Designing a minibinder against a putative restriction endonuclease domain

The surface this binder covers consists of a target helix with exposed hydrophobic side chains, flanked by strands and loops rich in charged and polar residues. The target is a bacterial putative restriction endonuclease domain-containing protein, and the 66-residue binder lays two helices against it.

Target sequence: MHWARQSKSVDDYLEGELSSDVRHEYVDGEVYAMVGASDRHGLIAGNLHSALNLRLPDRCQVFMADMKVRIQAAERDIFYYPDVLVSCDPGDRERYYRERPCLVVEVLSPHTERLDRFEKSLFYRQLDALEEYVLVAQDYRQVEVFRRADQWQAIKYTEGTVPLRSVDLTVTLDEVYRRTGR

Starting binder sequence: MTPEERKRHYLKIMSIIPDIRRRLIEKLQALLAAGDPEDAEEISATEKMIKLSLEAADERRAKYNQ

All structures and binding outcomes here come from computation, not measurement. Each candidate makes its substitutions in the current lead, the best binder so far, and is compared with it.

1. In the binder's first helix, R8 forms a salt bridge with target E30, touches V31 and Y32, and sits near the like-charged R5, while binder I20 rests on target A73, L122 and F123. What do R8E and I20V do together? The pair is predicted to be neutral and is not kept. E8 trades the old contacts for a salt bridge with target R5, and V20 keeps the same partners, suggesting that a smaller branched side chain fits here.

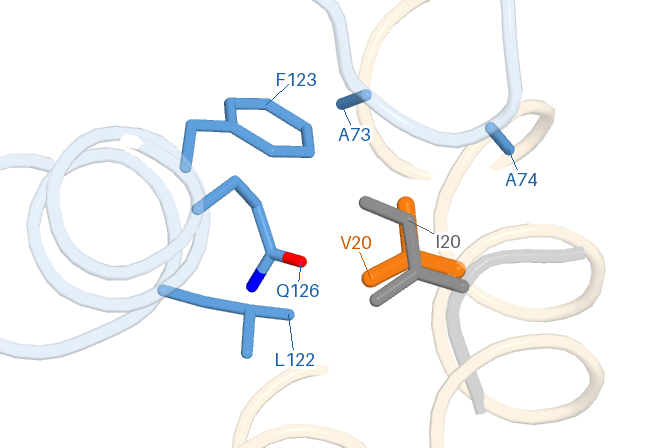
Binder I20V near target A73, L122 and F123, with the old side chain in gray, the new one in orange and target residues in blue. Throughout, dashed lines are the polar contacts of just the one model drawn; the text goes by what most predictions agree on, which may be fewer bonds.

2. Binder R23, further along that helix, lies against target A74 and forms a salt bridge with E75. How does R23K fare? The predicted effect is neutral, so the starting design stays. Lysine packs less against target E75 but preserves the bridge, so either positive side chain seems to serve.

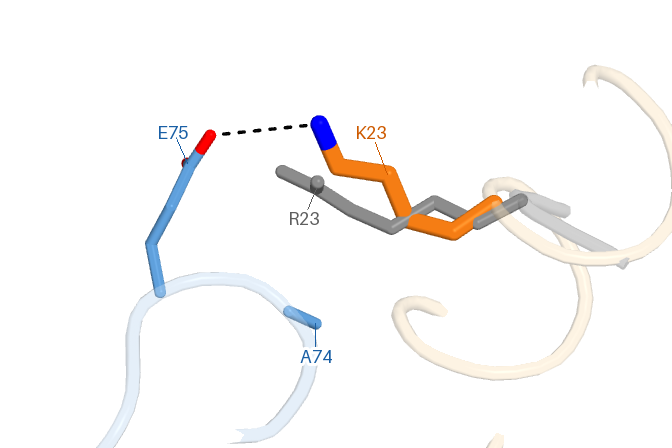
Binder R23K beside target A74 and E75.

3. Binder K12 lies across target V27, D28 and E30, with a salt bridge to D28, while binder S15 only grazes target R76. What follows from K12Y with S15Q? The combination is predicted to be strongly deleterious and is dropped. Y12 still hydrogen-bonds to target D28 but cannot form the bridge, and Q15 remains marginal. Losing a positive charge beside acidic residues is a plausible cause, though neither substitution is tested alone.

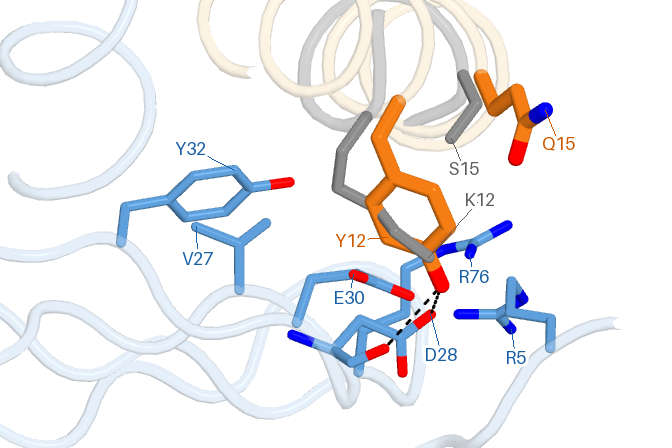
Binder K12Y and S15Q near target V27, D28, E30 and R76.

4. Binder I16 touches target R76 and F123, and binder I20, a turn away, shares F123. What happens with I16T and I20L? This candidate is predicted to be strongly deleterious and is discarded. It yields no reliable bound arrangement, so new contacts cannot be read. Changing both isoleucines may disrupt the hydrophobic cover over target F123.

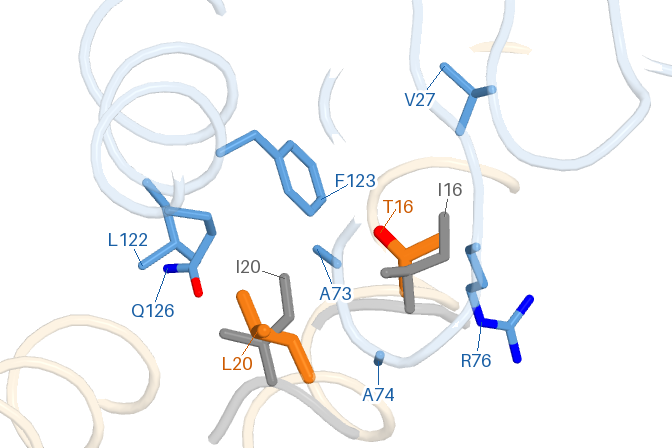
Binder I16T and I20L with target A73, R76, L122 and F123.

5. Binder M1, in the terminal loop, touches target Y32, and M14, in the first binder helix, touches target E119. Do M1V and M14I matter? Together they are predicted to be neutral, leaving the current lead in place. V1 shifts to target V35 and I14 makes no lasting contact, so both methionines appear dispensable.

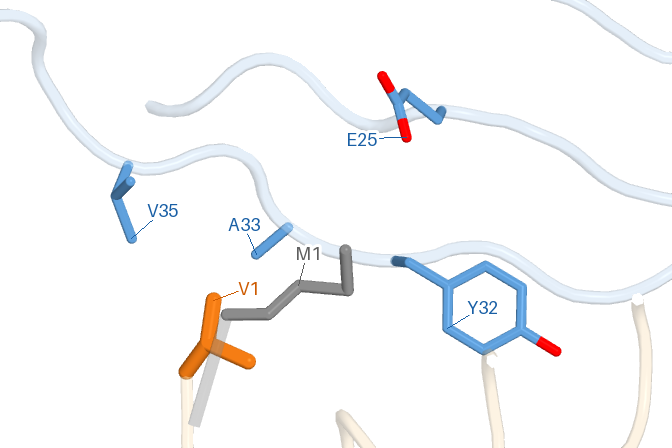
Binder M1V near target Y32 and V35.

6. R60, in the binder's second helix, has no consistent contact with the target. What does R60N do? It is predicted to be beneficial and enters the current lead. N60 hydrogen-bonds to target E119, and binder E59 now meets target F118. The short amide may be better placed for the glutamate than the long, flexible arginine.

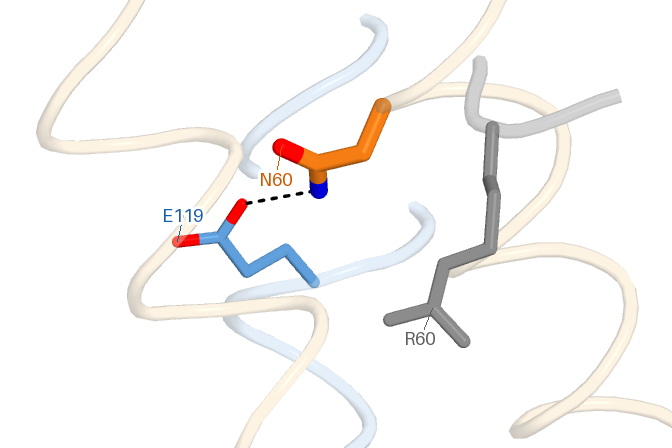
Binder R60N and target E119, with the old binder overlaid on the new pose.

7. Binder I13, in the first helix, sits against target E119 and F123. How does I13Q compare? The substitution is predicted to be deleterious and is set aside. Q13 keeps target F123, reaches V27 and L115 and hydrogen-bonds to Y80, but leaves E119. A long polar side chain may fit this partly hydrophobic spot less well than a compact, branched one.

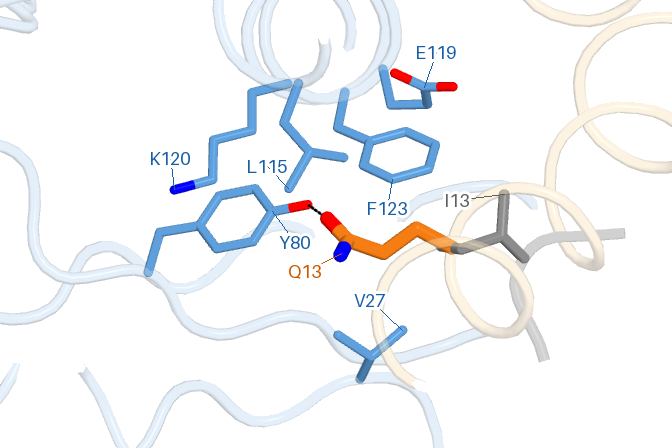
Binder I13Q among target V27, Y80, L115, E119 and F123.

8. Binder L52, in the second helix, nestles among target F118, S121, L122 and R125. What comes of L52F? A beneficial effect is predicted, and F52 joins N60 in the current lead. The ring has the same partners and probably fills the space between them more fully. Binder S44 and K48 also gain hydrogen bonds to target Q151.

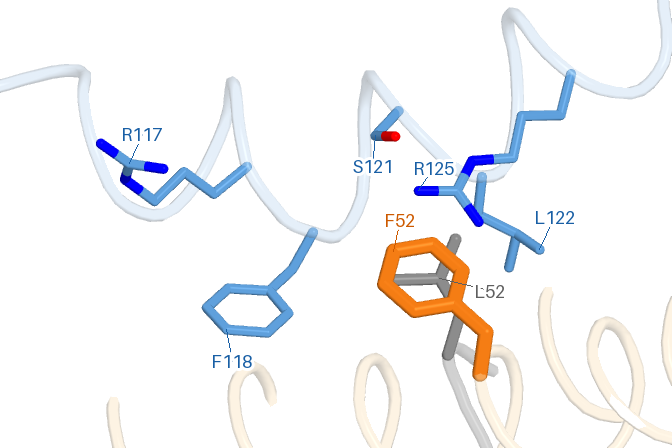
Binder L52F with target F118, S121, L122 and R125.

9. Binder R23 still pairs with target E75, and K48, in the second binder helix, packs against and hydrogen-bonds to target Q151. What about R23K with K48N? These are predicted to be neutral and are not retained. K23 keeps the salt bridge and N48 the hydrogen bond, which apparently suffices despite reduced packing against target Q151.

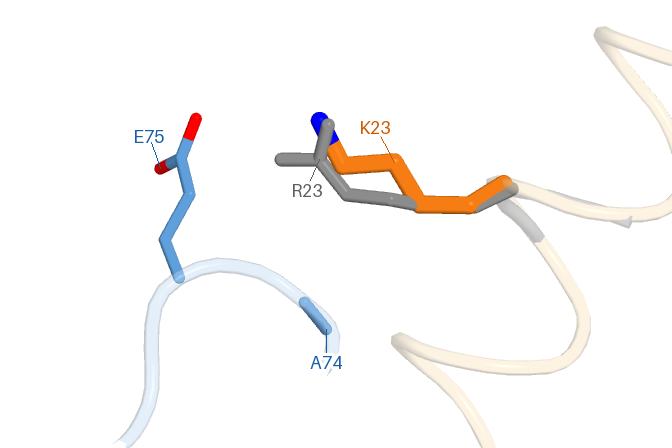
Binder R23K next to target A74 and E75.

10. The small binder residue S53, next to F52, touches target L122. What is the effect of S53Y? It is predicted to be deleterious, so serine stays. Y53 adds hydrogen bonds to target Q126 and the L122 backbone, but binder I20 loses target L122 and binder S44 loses its bond to target Q151. The bulky ring may displace its neighbours.

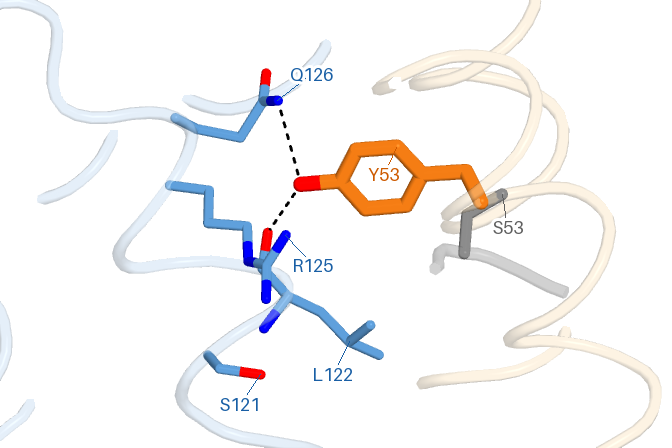
Binder S53Y near target L122 and Q126.

11. In the current lead, I17 of the first helix rests on target L122. How does I17F turn out? This substitution is predicted to be strongly deleterious and is dropped. F17 spreads over target E119, L122 and F123, while binder S15 loses the hydrogen bonds it has by now formed with target R76. The ring may push the binder helix out of position.

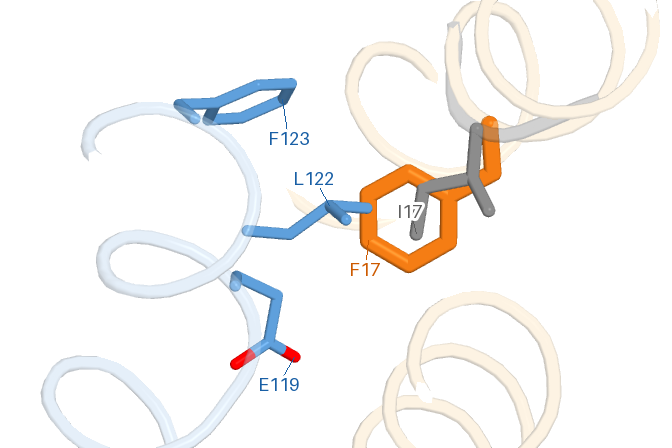
Binder I17F against target E119, L122 and F123.

12. Binder I13 contacts target E119 and F123, while K63, late in the second binder helix, touches target R114 and forms a salt bridge with E119. What do I13T and K63D bring? The pair is predicted to be beneficial, and both enter the current lead. T13 keeps isoleucine's branching and partners and adds a hydrogen bond to target E119. D63 gives up the bridge but places a negative charge by target R114. Either could account for the gain.

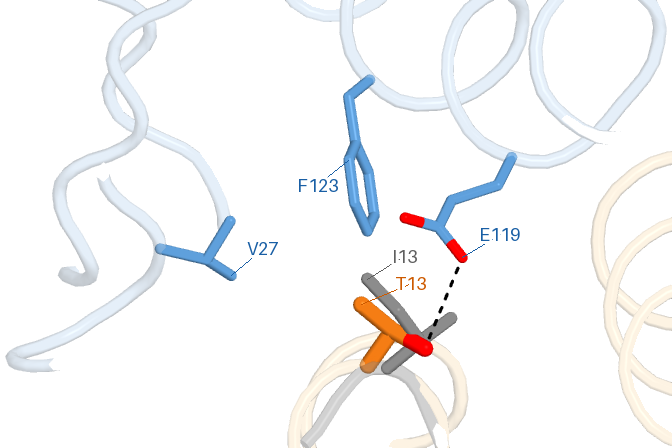
Binder I13T with target V27, E119 and F123.

13. Binder I20 now touches target A73, F123 and Q126, and E55, in the second binder helix, lies against target F118. What results from I20L with E55R? A strongly deleterious effect is predicted, and neither is kept. L20 exchanges target A73 for L122, and R55 hardly reaches target F118. Both candidates containing L20 fare poorly, which casts suspicion on leucine's shape here, but each carries another substitution.

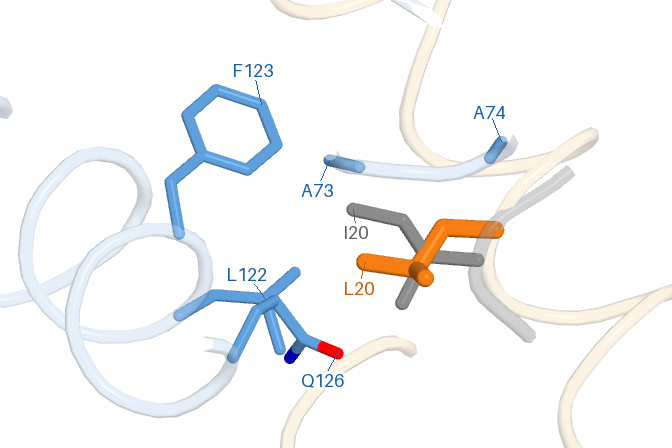
Binder I20L near target A73, L122, F123 and Q126.

14. Binder K48 hydrogen-bonds to target Q151 from within the second helix. What does K48P change? Proline is predicted to be deleterious, so the current lead stands. P48 touches target Q151 without the bond that lysine and asparagine both make, and binder H9 and T13 lose their bonds to target E119. Lacking a backbone NH, proline may also distort the helix.

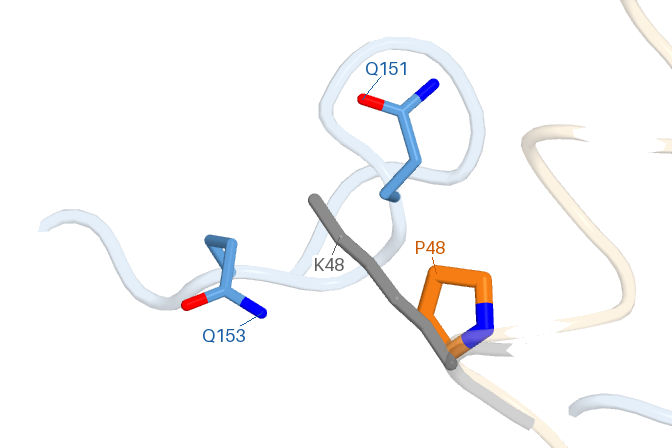
Binder K48P beside target Q151 and Q153.

15. Binder I16 lies against target R76 and F123. How does I16F fare? It is predicted to be strongly deleterious and is not kept. F16 additionally reaches target V27, D28, A73 and I78, but binder H9 and T13 lose their hydrogen bonds to target E119, and the backbone of binder S15 loses its bond to target R76. The ring probably makes room by shifting the first helix.

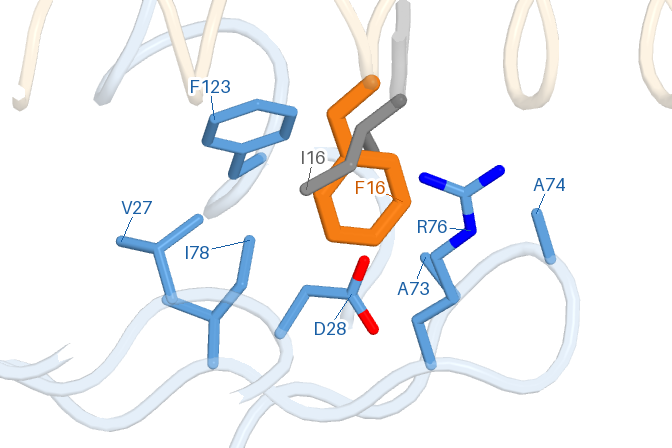
Binder I16F among target V27, D28, A73, R76, I78 and F123.

The best design is candidate 12, carrying I13T, L52F, R60N and K63D. It is predicted to bind far better than the start, with a confidently modelled interface.

Final binder sequence: MTPEERKRHYLKTMSIIPDIRRRLIEKLQALLAAGDPEDAEEISATEKMIKFSLEAADENRADYNQ

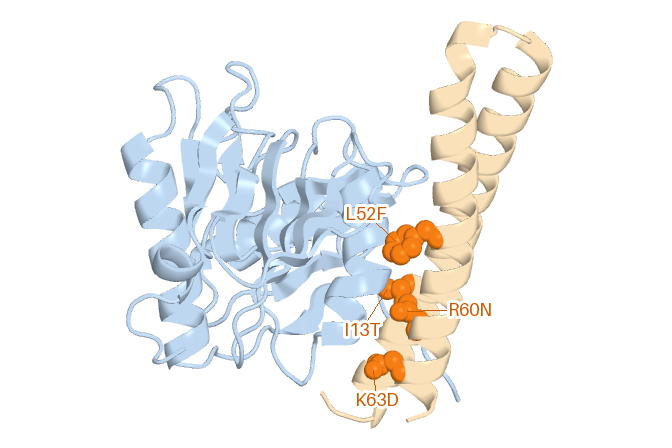
The final complex, with the target in pale blue, the binder in pale orange and side chains that differ from the start as orange spheres.

The predictions favor a close hydrophobic fit over target F118, L122 and F123. That means phenylalanine at binder position 52, isoleucine at 16, 17 and 20 (where valine also seems tolerated), and a small residue at 53. Around target E119 they favor short hydrogen-bonding side chains, namely binder N60 and T13, the latter supported only together with D63.

At the edges, the favored binder has K12 facing target D28, a positive residue at 23 facing target E75, and a hydrogen-bonding residue at 48 facing target Q151. The predictions argue against aromatic rings at binder positions 16, 17 and 53, glutamine at 13 and proline at 48, and less certainly against leucine at 20 or tyrosine at 12. On this surface, extra contacts at one position often come at the expense of those around it.